# Substitutions in an antibody Fv against a Brevibacterium DUF2795 protein

The target was a DUF2795 domain-containing protein from Brevibacterium: MDPVTRLELVRAISSAFGSTSVSSTQLIEAARTAHARKEVLETLSQVDPDASFRTVRDLWTVFPEMPVDV

The starting Fv, numbered sequentially along each chain: VH: QVQLQQSGTELVMPGASVKMSCKASGYTSAAYNIHWVKQRPGQGLEWIGSIFFLNRKTSHNEKFKGKATLTVDESSSTAYMQLSSLTSEDSAVYFCSRLDLLLDYPDYWGQGTSVTVSS VL: DIVLTQSPAILSVSPGERVSFSCRASQNVDNLLHWYQQRTNESPRLIIKYASTSLSGIPSRFSGSGSGTDFTLSINSVESEDIADYYCQQSNGFVATFGGGTKLELK

Folding the sequences together gives this model.
């Protein structure tokens, strides 16, 4: 089973980002719409449900050890 | 390092369309946005829009919706911008730039494409 | 719709002087404010990201400060190679807005 990478995560959630901040629920919905694998959805479920993100780079603070690519 | 090579100078007629390219070369990740920026002679920088290379999602400055169409070709690592219904207001230098979303690397900029709309 | 207002439009200085560039955002942009340098006939170059973080290779005389709506770029001792236009940019990586720019010139 391959680890979740930053590349895989961005591919799944990039569509959620625009001019406004994005909630953890919106990230999960974007990943579901992108048909992300179960491990991606599980990783996103670890995000604080009250968290809000203005840029994708905010996620690297939450997942500082996530590998860039496999 | 990553370099962005833009297509050459265009001299075009009013009412025509022009399609310019921005090719990434060197070692690069695939998770980046290509941004397009307009600069009229002696004027400032104006953001046109962006496209995410992997999923082709676009964002536009409202002023440029309907004017600028952004596309990518993954196999050649090339982004394109097409400008339609050209007028003298479209005479400018057009830059592309790359923003990596996975790492905290600096942005890279192309050398610019000059477009002159004769009238 | 975020508007970035840069002031002044022109800064005229002598070499060695300290100079400050102002950028004000119409609404809170946190630290998502970046500074670009553009010399005549060149492409823009990112010099400060996230309000205050200098890029590798940028001279230490350049610094950025601020958060929210008020941002400052400073050069503590201007050199002739610093003669350029300076732009602030607000961006989250997907959308962007540029300020109108400030021209730095020699007296």
């Amino acid at each position: 089973m391959d680890p979740v990478t930053r590349l895989e995560l961005v591919r799944a959630i990039s569509s959620a980002f625009g001019s406004t901040s994005v909630s953890s629920t919106q990230l999960i919905e974007a990943a579901r719409t992108a048909h992300a694998r179960k491990e991606v959805l599980e990783t996103l479920s670890q995000v604080d449900p009250d968290a809000s993100f203005r840029t994708v780079r905010d996620l690297w603070t939450v997942f500082p050890e996530m590998p860039v690519d496999v | 390092q990553v370099q962005l090579q833009q297509s050459g100078t265009e001299l075009v007629m009013p009412g025509a369309s022009v399609k310019m390219s921005c090719k990434a070369s060197g070692y690069t990740s695939a998770a980046y946005n290509i941004h397009w920026v307009k600069q009229r002679p002696g004027q400032g920088l104006e953001w046109i829009g962006s496209i995410f290379f992997l999923n082709r999602k676009t964002s536009h400055n409202e002023k440029f919706k309907g004017k600028a169409t952004l596309t990518v070709d993954e196999s050649s690592s090339t982004a394109y911008m097409q400008l339609s219904s050209l007028t003298s207001e479209d005479s400018a230098v057009y830059f592309c730039s790359r923003l990596d979303l996975l790492l905290d690397y600096p942005d890279y900029w192309g050398q610019g494409t000059s477009v002159t709309v004769s009238s | 719709d975020i508007v970035l207002t840069q002031s002044p439009a022109i800064l005229s200085v002598s070499p060695g002087e300290r100079v400050s560039f102002s950028c004000r955002a119409s609404q809170n942009v946190d630290n998502l404010l970046h500074w670009y340098q553009q010399r005549t006939n060149e492409s823009p170059r990112l010099i400060i990201k996230y309000a205050s973080t200098s890029l590798s290779g940028i001279p230490s005389r350049f610094s950025g400060s601020g958060s929210g709506t008020d941002f400052t770029l400073s050069i503590n001792s201007v050199e002739s190679e610093d003669i350029a236009d300076y732009y602030c940019q607000q961006s989250n990586g997907f959308v962007a807005t540029f300020g109108g720019g400030t021209k730095l010139e020699l007296k």

All structures and outcomes here were computed, and none was tested in the laboratory.

## Heavy position 103 and the light CDR-L3 loop

The first design carried heavy L103W in CDR-H3. The starting Fv could not be placed reliably on the target, so the leucine had no known partners. The substitution was predicted to be harmful. The complex remained uncertain with tryptophan, leaving no contacts to explain the decline, and the starting Fv stayed the incumbent, the best design so far.

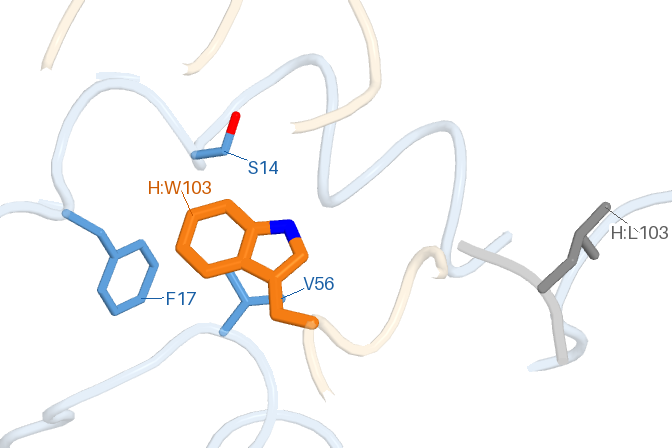
Heavy L103W near target S14, F17 and V56, with the old binder laid onto the new pose, the old side chain gray, the new one orange and target residues blue. In every panel, a dashed line is a polar contact in that particular model; the text goes by what most predictions agree on, which may be fewer bonds.

Light S91D replaced a CDR-L3 serine whose contacts were likewise unknown. Predicted affinity increased, and this design became the incumbent. The Fv now had a defined placement, with the aspartate forming a salt bridge to R57 on a target helix. Pairing with that positive charge probably helped fix the orientation of the antibody.

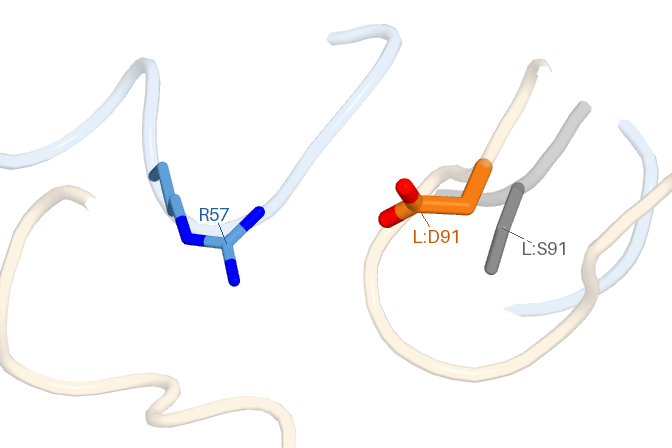
Light S91D with target R57.

Next door, light N92L removed an asparagine that hydrogen-bonded to the backbone of target G18, lay against target T55 and bonded to T55 through its own backbone. The design was expected to be a stronger binder, and the leucine was carried forward. It kept the backbone bond and rested on target S19, as did light V95, while heavy L99 met target R57. Contacts from heavy L101, heavy Y105 and light D30 to target V56, R57 and R54, respectively, were lost. Nonpolar cover of the S19 loop seemed to be worth more than the bond to G18.

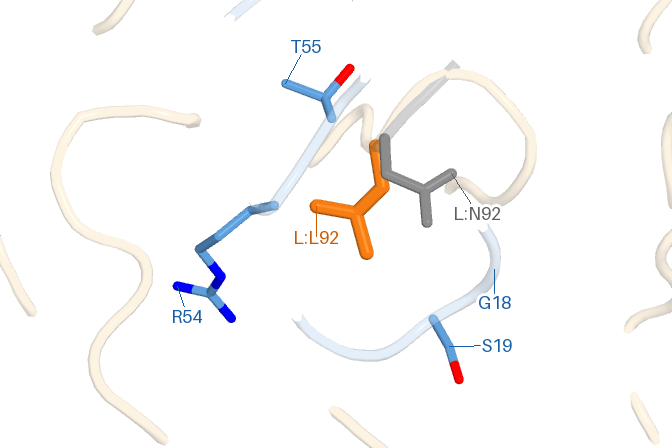
Light N92L with target G18, S19, R54 and T55.

## The target's nonpolar patch and the surroundings of R57

Heavy L102E changed a CDR-H3 leucine that nestled against target R6, L7, V10 and V68 and made a backbone hydrogen bond to R6. Predicted affinity decreased sharply, and the Fv no longer had a dependable position. Despite the nearby arginine, this patch is mostly nonpolar, and burying a carboxylate there would probably be costly.

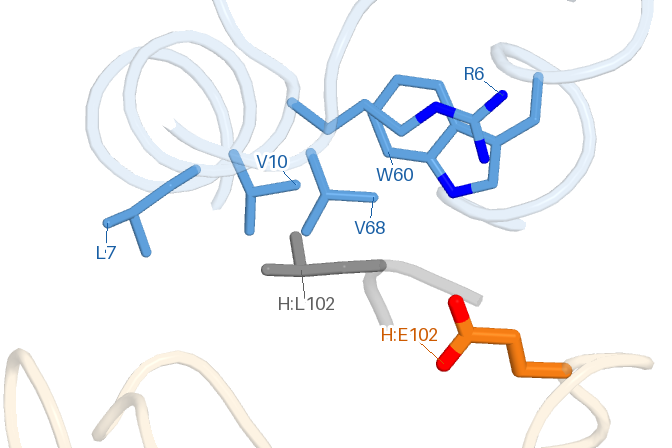
Heavy L102E, laid onto the earlier design's pose, with target R6, L7, V10, W60 and V68.

Light D91T exchanged the aspartate paired with target R57 for a neutral residue. This was predicted to be very harmful. The complex became uncertain, as it had been with serine here. Since neither hydroxyl side chain could stand in for aspartate, the negative charge was the likely requirement.

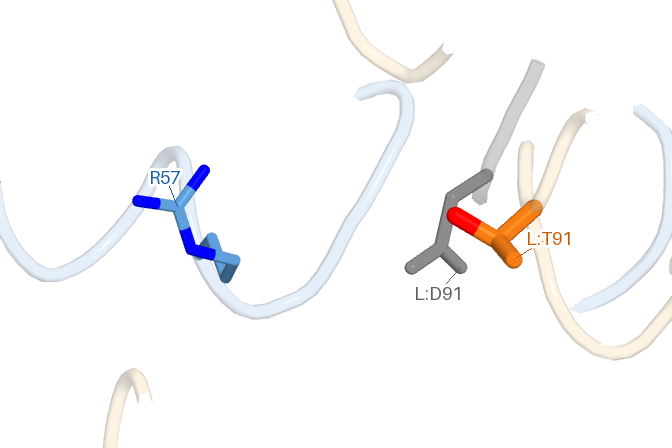
Light D91T with target R57.

Heavy D104E added one methylene to a CDR-H3 aspartate that only grazed target R57. The result was expected to be a much weaker binder, and no reliable placement emerged. The charge was unchanged and the original contact was marginal, so the contacts did not explain a loss this large.

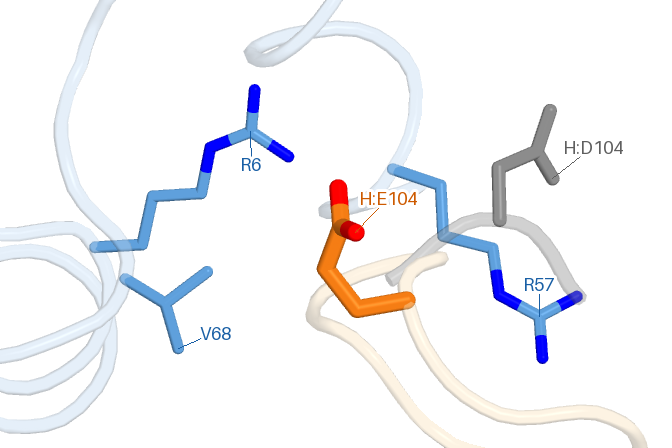
Heavy D104E, laid onto the earlier design's pose, with target R6, R57 and V68.

Light L92F put an aromatic ring in place of the leucine that lay on target S19 and made a backbone bond to T55. Predicted affinity decreased. The ring spread across target S19, T20, S21 and R54, and heavy L101 and light D30 regained their contacts. However, the T55 bond disappeared, along with the hydrogen bond from heavy N55 to target S14, the salt bridge from heavy D107 to target R57 and the contact of light F94 with target V56. The bulkier residue apparently won its extra surface by disturbing the fit elsewhere.

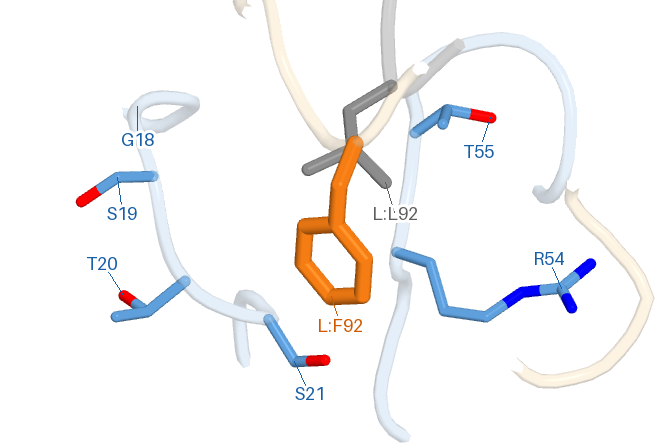
Light L92F with target G18, S19, T20, S21, R54 and T55.

Heavy L102W set the largest side chain where leucine met target R6, L7, V10 and V68. The substitution was predicted to be severely harmful. The Fv could not be positioned with any certainty, suggesting that hydrophobicity was not enough and that the indole did not fit the space.

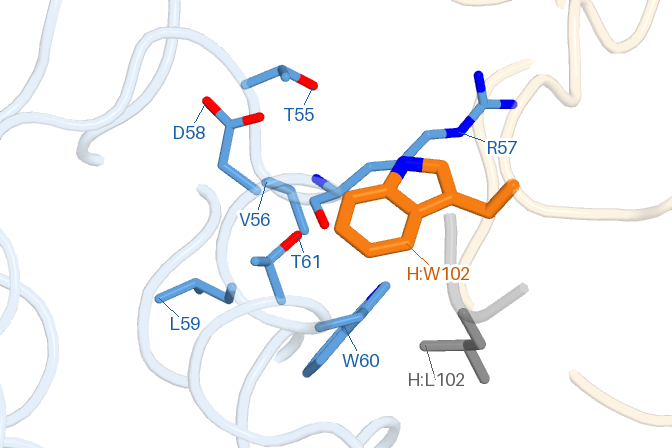
Heavy L102W, laid onto the earlier design's pose, with the target stretch from T55 to T61.

Heavy D107S took the charge from a CDR-H3 residue that formed its own salt bridge with target R57. This design was expected to be a weaker binder. The serine made no lasting contact with the target. Light Y50 picked up a hydrogen bond to R57 and light L92 reached target R54, but these apparently did not make up for the ion pair.

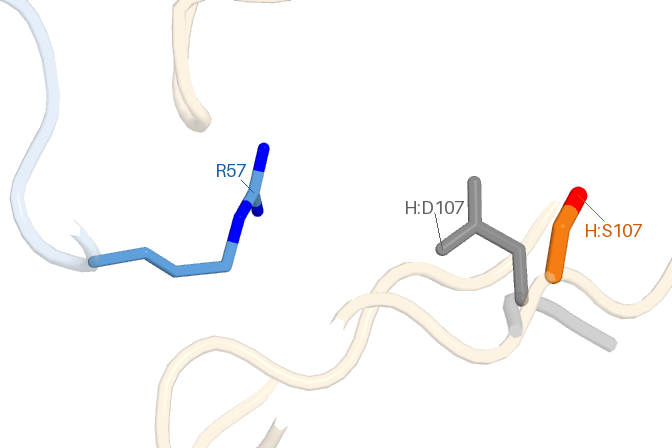
Heavy D107S with target R57.

With heavy D104F, the aspartate at the fringe of target R57 became aromatic. Predicted affinity decreased, though less than with glutamate. The ring leaned on R57 and heavy L103 reached target V68, while light F94 left target V56. Both replacements were larger than aspartate, so the short side chain may have suited the shape of the loop, but the contacts did not show why glutamate fared worse.

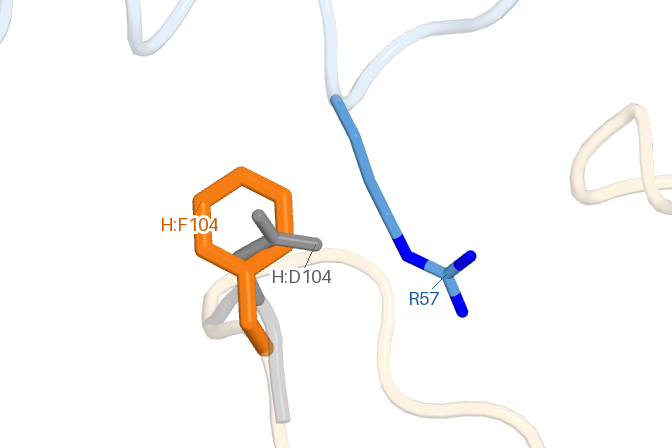
Heavy D104F with target R57.

## Heavy CDR-H1 and CDR-H2

Heavy N33V altered a CDR-H1 asparagine that had no persistent contact with the target. Predicted affinity increased greatly, and the design became the incumbent, now carrying heavy N33V and light S91D/N92L. The valine made no lasting contact either. Instead, heavy L101 returned to target V56 and heavy L103 gained a backbone hydrogen bond to target R57, while light F94 lost V56. The effect was presumably indirect, with a small nonpolar residue supporting CDR-H3 in a better-fitting conformation.

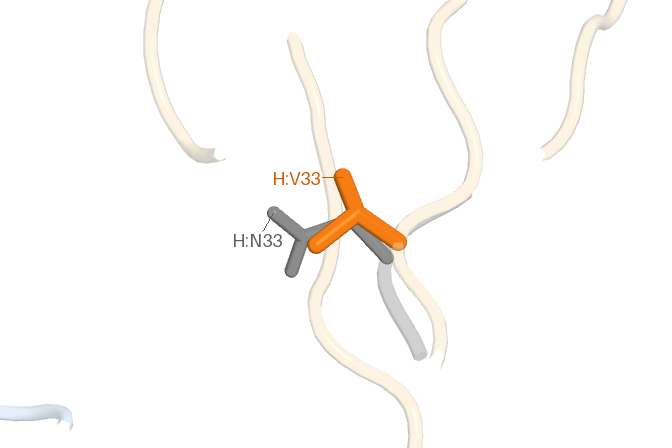
Heavy N33V, with no target residue close enough to be drawn.

Heavy S59Y enlarged a CDR-H2 serine that also stood clear of the target. It was predicted to be harmless but brought no gain, so the incumbent was kept. The tyrosine brushed target F17, and heavy K57 lost its hydrogen bond to the backbone of that residue. The two changes may have roughly cancelled.

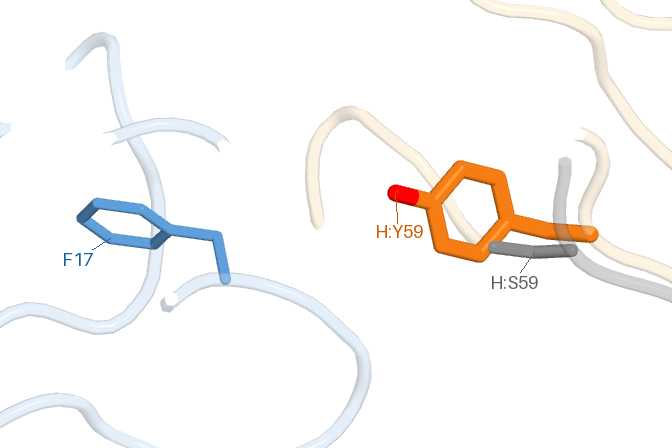
Heavy S59Y with target F17.

## The CDR-L3 and CDR-H3 loops

Light L92N restored the original asparagine in place of the leucine, which in this incumbent lay against target S19 and T55. The reversion was expected to be a far weaker binder. Asparagine recovered its bond to the target G18 backbone and both of its interactions with T55, but did not cover S19. Light F94 also displaced heavy L101 as a partner of target V56. Leucine had now outperformed asparagine in two backgrounds, which supported a preference for a medium-sized nonpolar residue here.

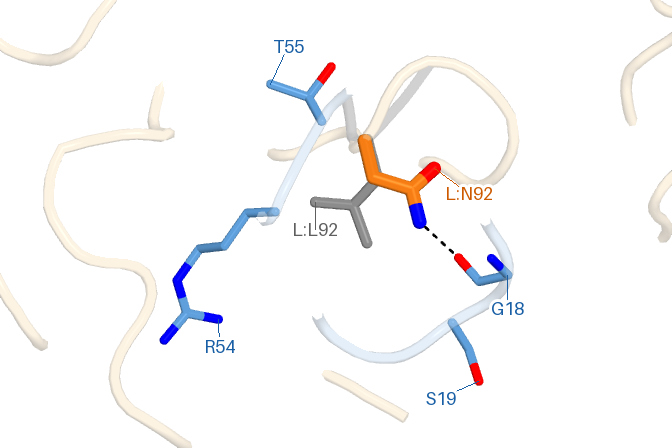
Light L92N with target G18, S19, R54 and T55.

Heavy L101N made a polar residue of the CDR-H3 leucine that sat against target V56 and hydrogen-bonded through its backbone to target W60. Predicted affinity decreased steeply, and the placement of the Fv became unreliable. Asparagine is close to leucine in size, so the likely problem was an amide facing a valine that offered it no hydrogen-bonding partner.

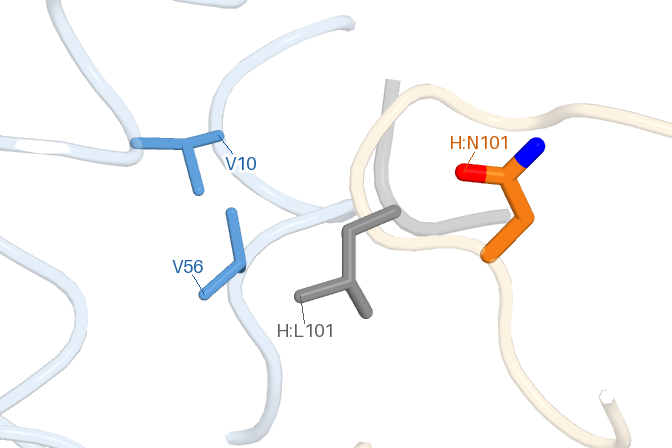
Heavy L101N with target V10 and V56.

Heavy L102Y tried a smaller aromatic than tryptophan at the leucine touching target R6, L7, V10 and V68. It was predicted to be highly harmful. Again no trustworthy complex formed, consistent with a site that accepted a branched aliphatic side chain better than a rigid ring.

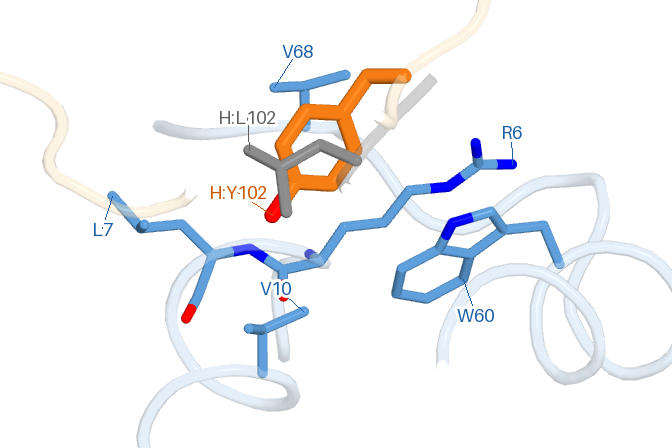
Heavy L102Y, laid onto the earlier design's pose, with target R6, L7, V10, W60 and V68.

Heavy L102S shrank that same leucine, with its four target neighbours and its backbone bond to R6, to a small polar residue. This design was expected to be a much weaker binder. The serine kept none of those interactions and made a backbone hydrogen bond to target R57, while heavy K57 came against target S14. Serine was probably too short and polar to hold the loop on the patch.

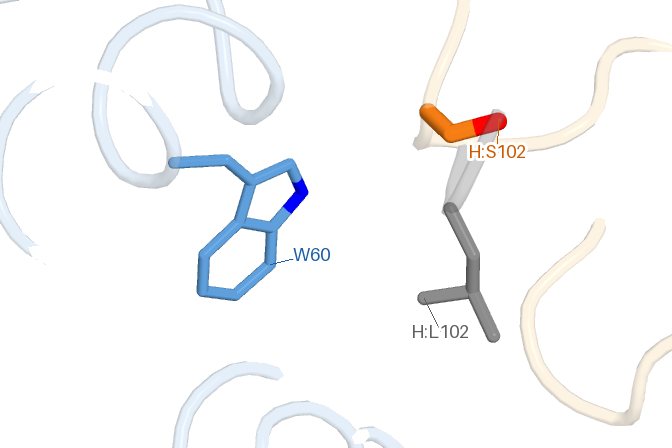
Heavy L102S with target W60, the old binder laid onto the new pose.

Light F94Y added a hydroxyl to the CDR-L3 ring that rested on target S14 and F17. Predicted affinity decreased. The tyrosine retained only F17, and the contacts of heavy F52 with target V10 and light L32 with target T55 were lost as well. The hydroxyl may have lacked room or a partner, shifting the Fv as a result.

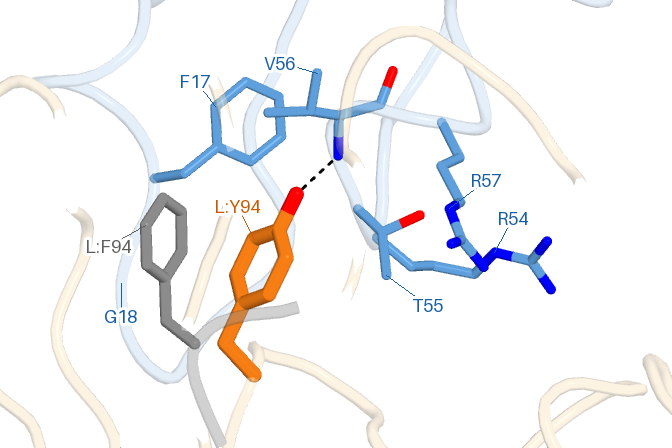
Light F94Y with target F17, G18 and R54 to R57, the old binder laid onto the new pose.

Heavy L101V shortened the leucine that contacted target V56 and made a backbone bond to W60. The substitution was predicted to be very harmful. Valine kept both interactions and even touched target V10, so the contacts did not account for the drop. Taken with the asparagine result, it suggested that the position needed leucine's shape as well as its nonpolar character.

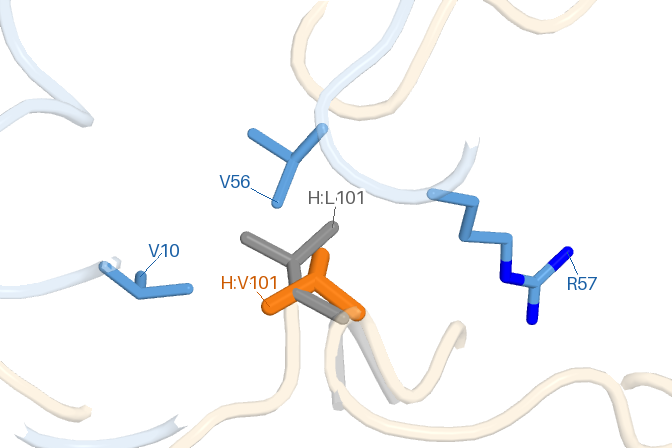
Heavy L101V with target V10, V56 and R57.

## What the target wants from a binder

The best design carried heavy N33V and light S91D/N92L. It had a well-defined modelled interface and was expected to be a far stronger binder than the starting Fv.

Its sequences were: VH: QVQLQQSGTELVMPGASVKMSCKASGYTSAAYVIHWVKQRPGQGLEWIGSIFFLNRKTSHNEKFKGKATLTVDESSSTAYMQLSSLTSEDSAVYFCSRLDLLLDYPDYWGQGTSVTVSS VL: DIVLTQSPAILSVSPGERVSFSCRASQNVDNLLHWYQQRTNESPRLIIKYASTSLSGIPSRFSGSGSGTDFTLSINSVESEDIADYYCQQDLGFVATFGGGTKLELK

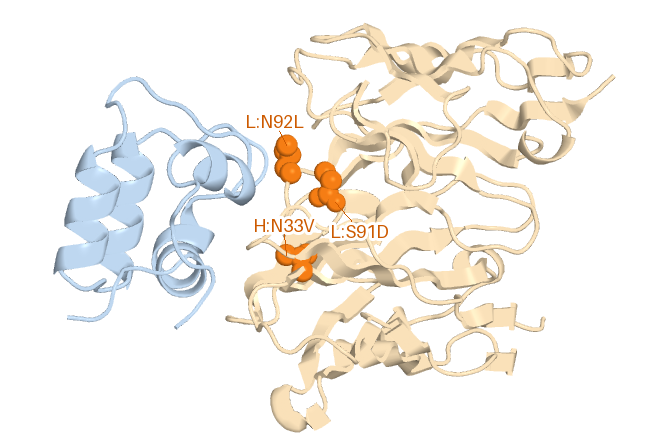
The whole final complex, with the target pale blue, the binder pale orange and the side chains that differ from the start as orange spheres.

The predictions favored leucines at the centre of CDR-H3, with heavy L101 on target V56 and heavy L102 on target R6, L7, V10 and V68. Backbone hydrogen bonds from heavy residues 100 to 103 tied this loop to target R6, R57 and W60. Heavy V33 appeared to support the arrangement from behind the contact surface.

Around target R57, they favored aspartate at light 91, heavy 104 and heavy 107. The salt bridges from light D91 and heavy D107 seen in earlier designs were not among the final model's main contacts, so that preference rested on the earlier comparisons. Along the target's S14 to S19 stretch, they favored nonpolar CDR-L3 residues: leucine at light 92 against S19 and T55, and phenylalanine at light 94 against S14 and F17.

Other contacts were modelled but never tested by substitution. Heavy F52 and L54 covered the target helix from L7 to S14, and heavy N55 and K57 hydrogen-bonded to target S14 and the F17 backbone. Light D30 formed a salt bridge with target R54, flanked by light N28 and L32, and light V95 lay on target G18 and S19.

The predictions argued against polar or shorter residues at heavy 101 and 102, charge or aromatic rings at heavy 102, and larger residues at heavy 104. They also disfavored neutralizing light D91 or heavy D107, asparagine or phenylalanine at light 92, and tyrosine at light 94. Overall they favored well-fitted side chains over those that simply touched more of the target.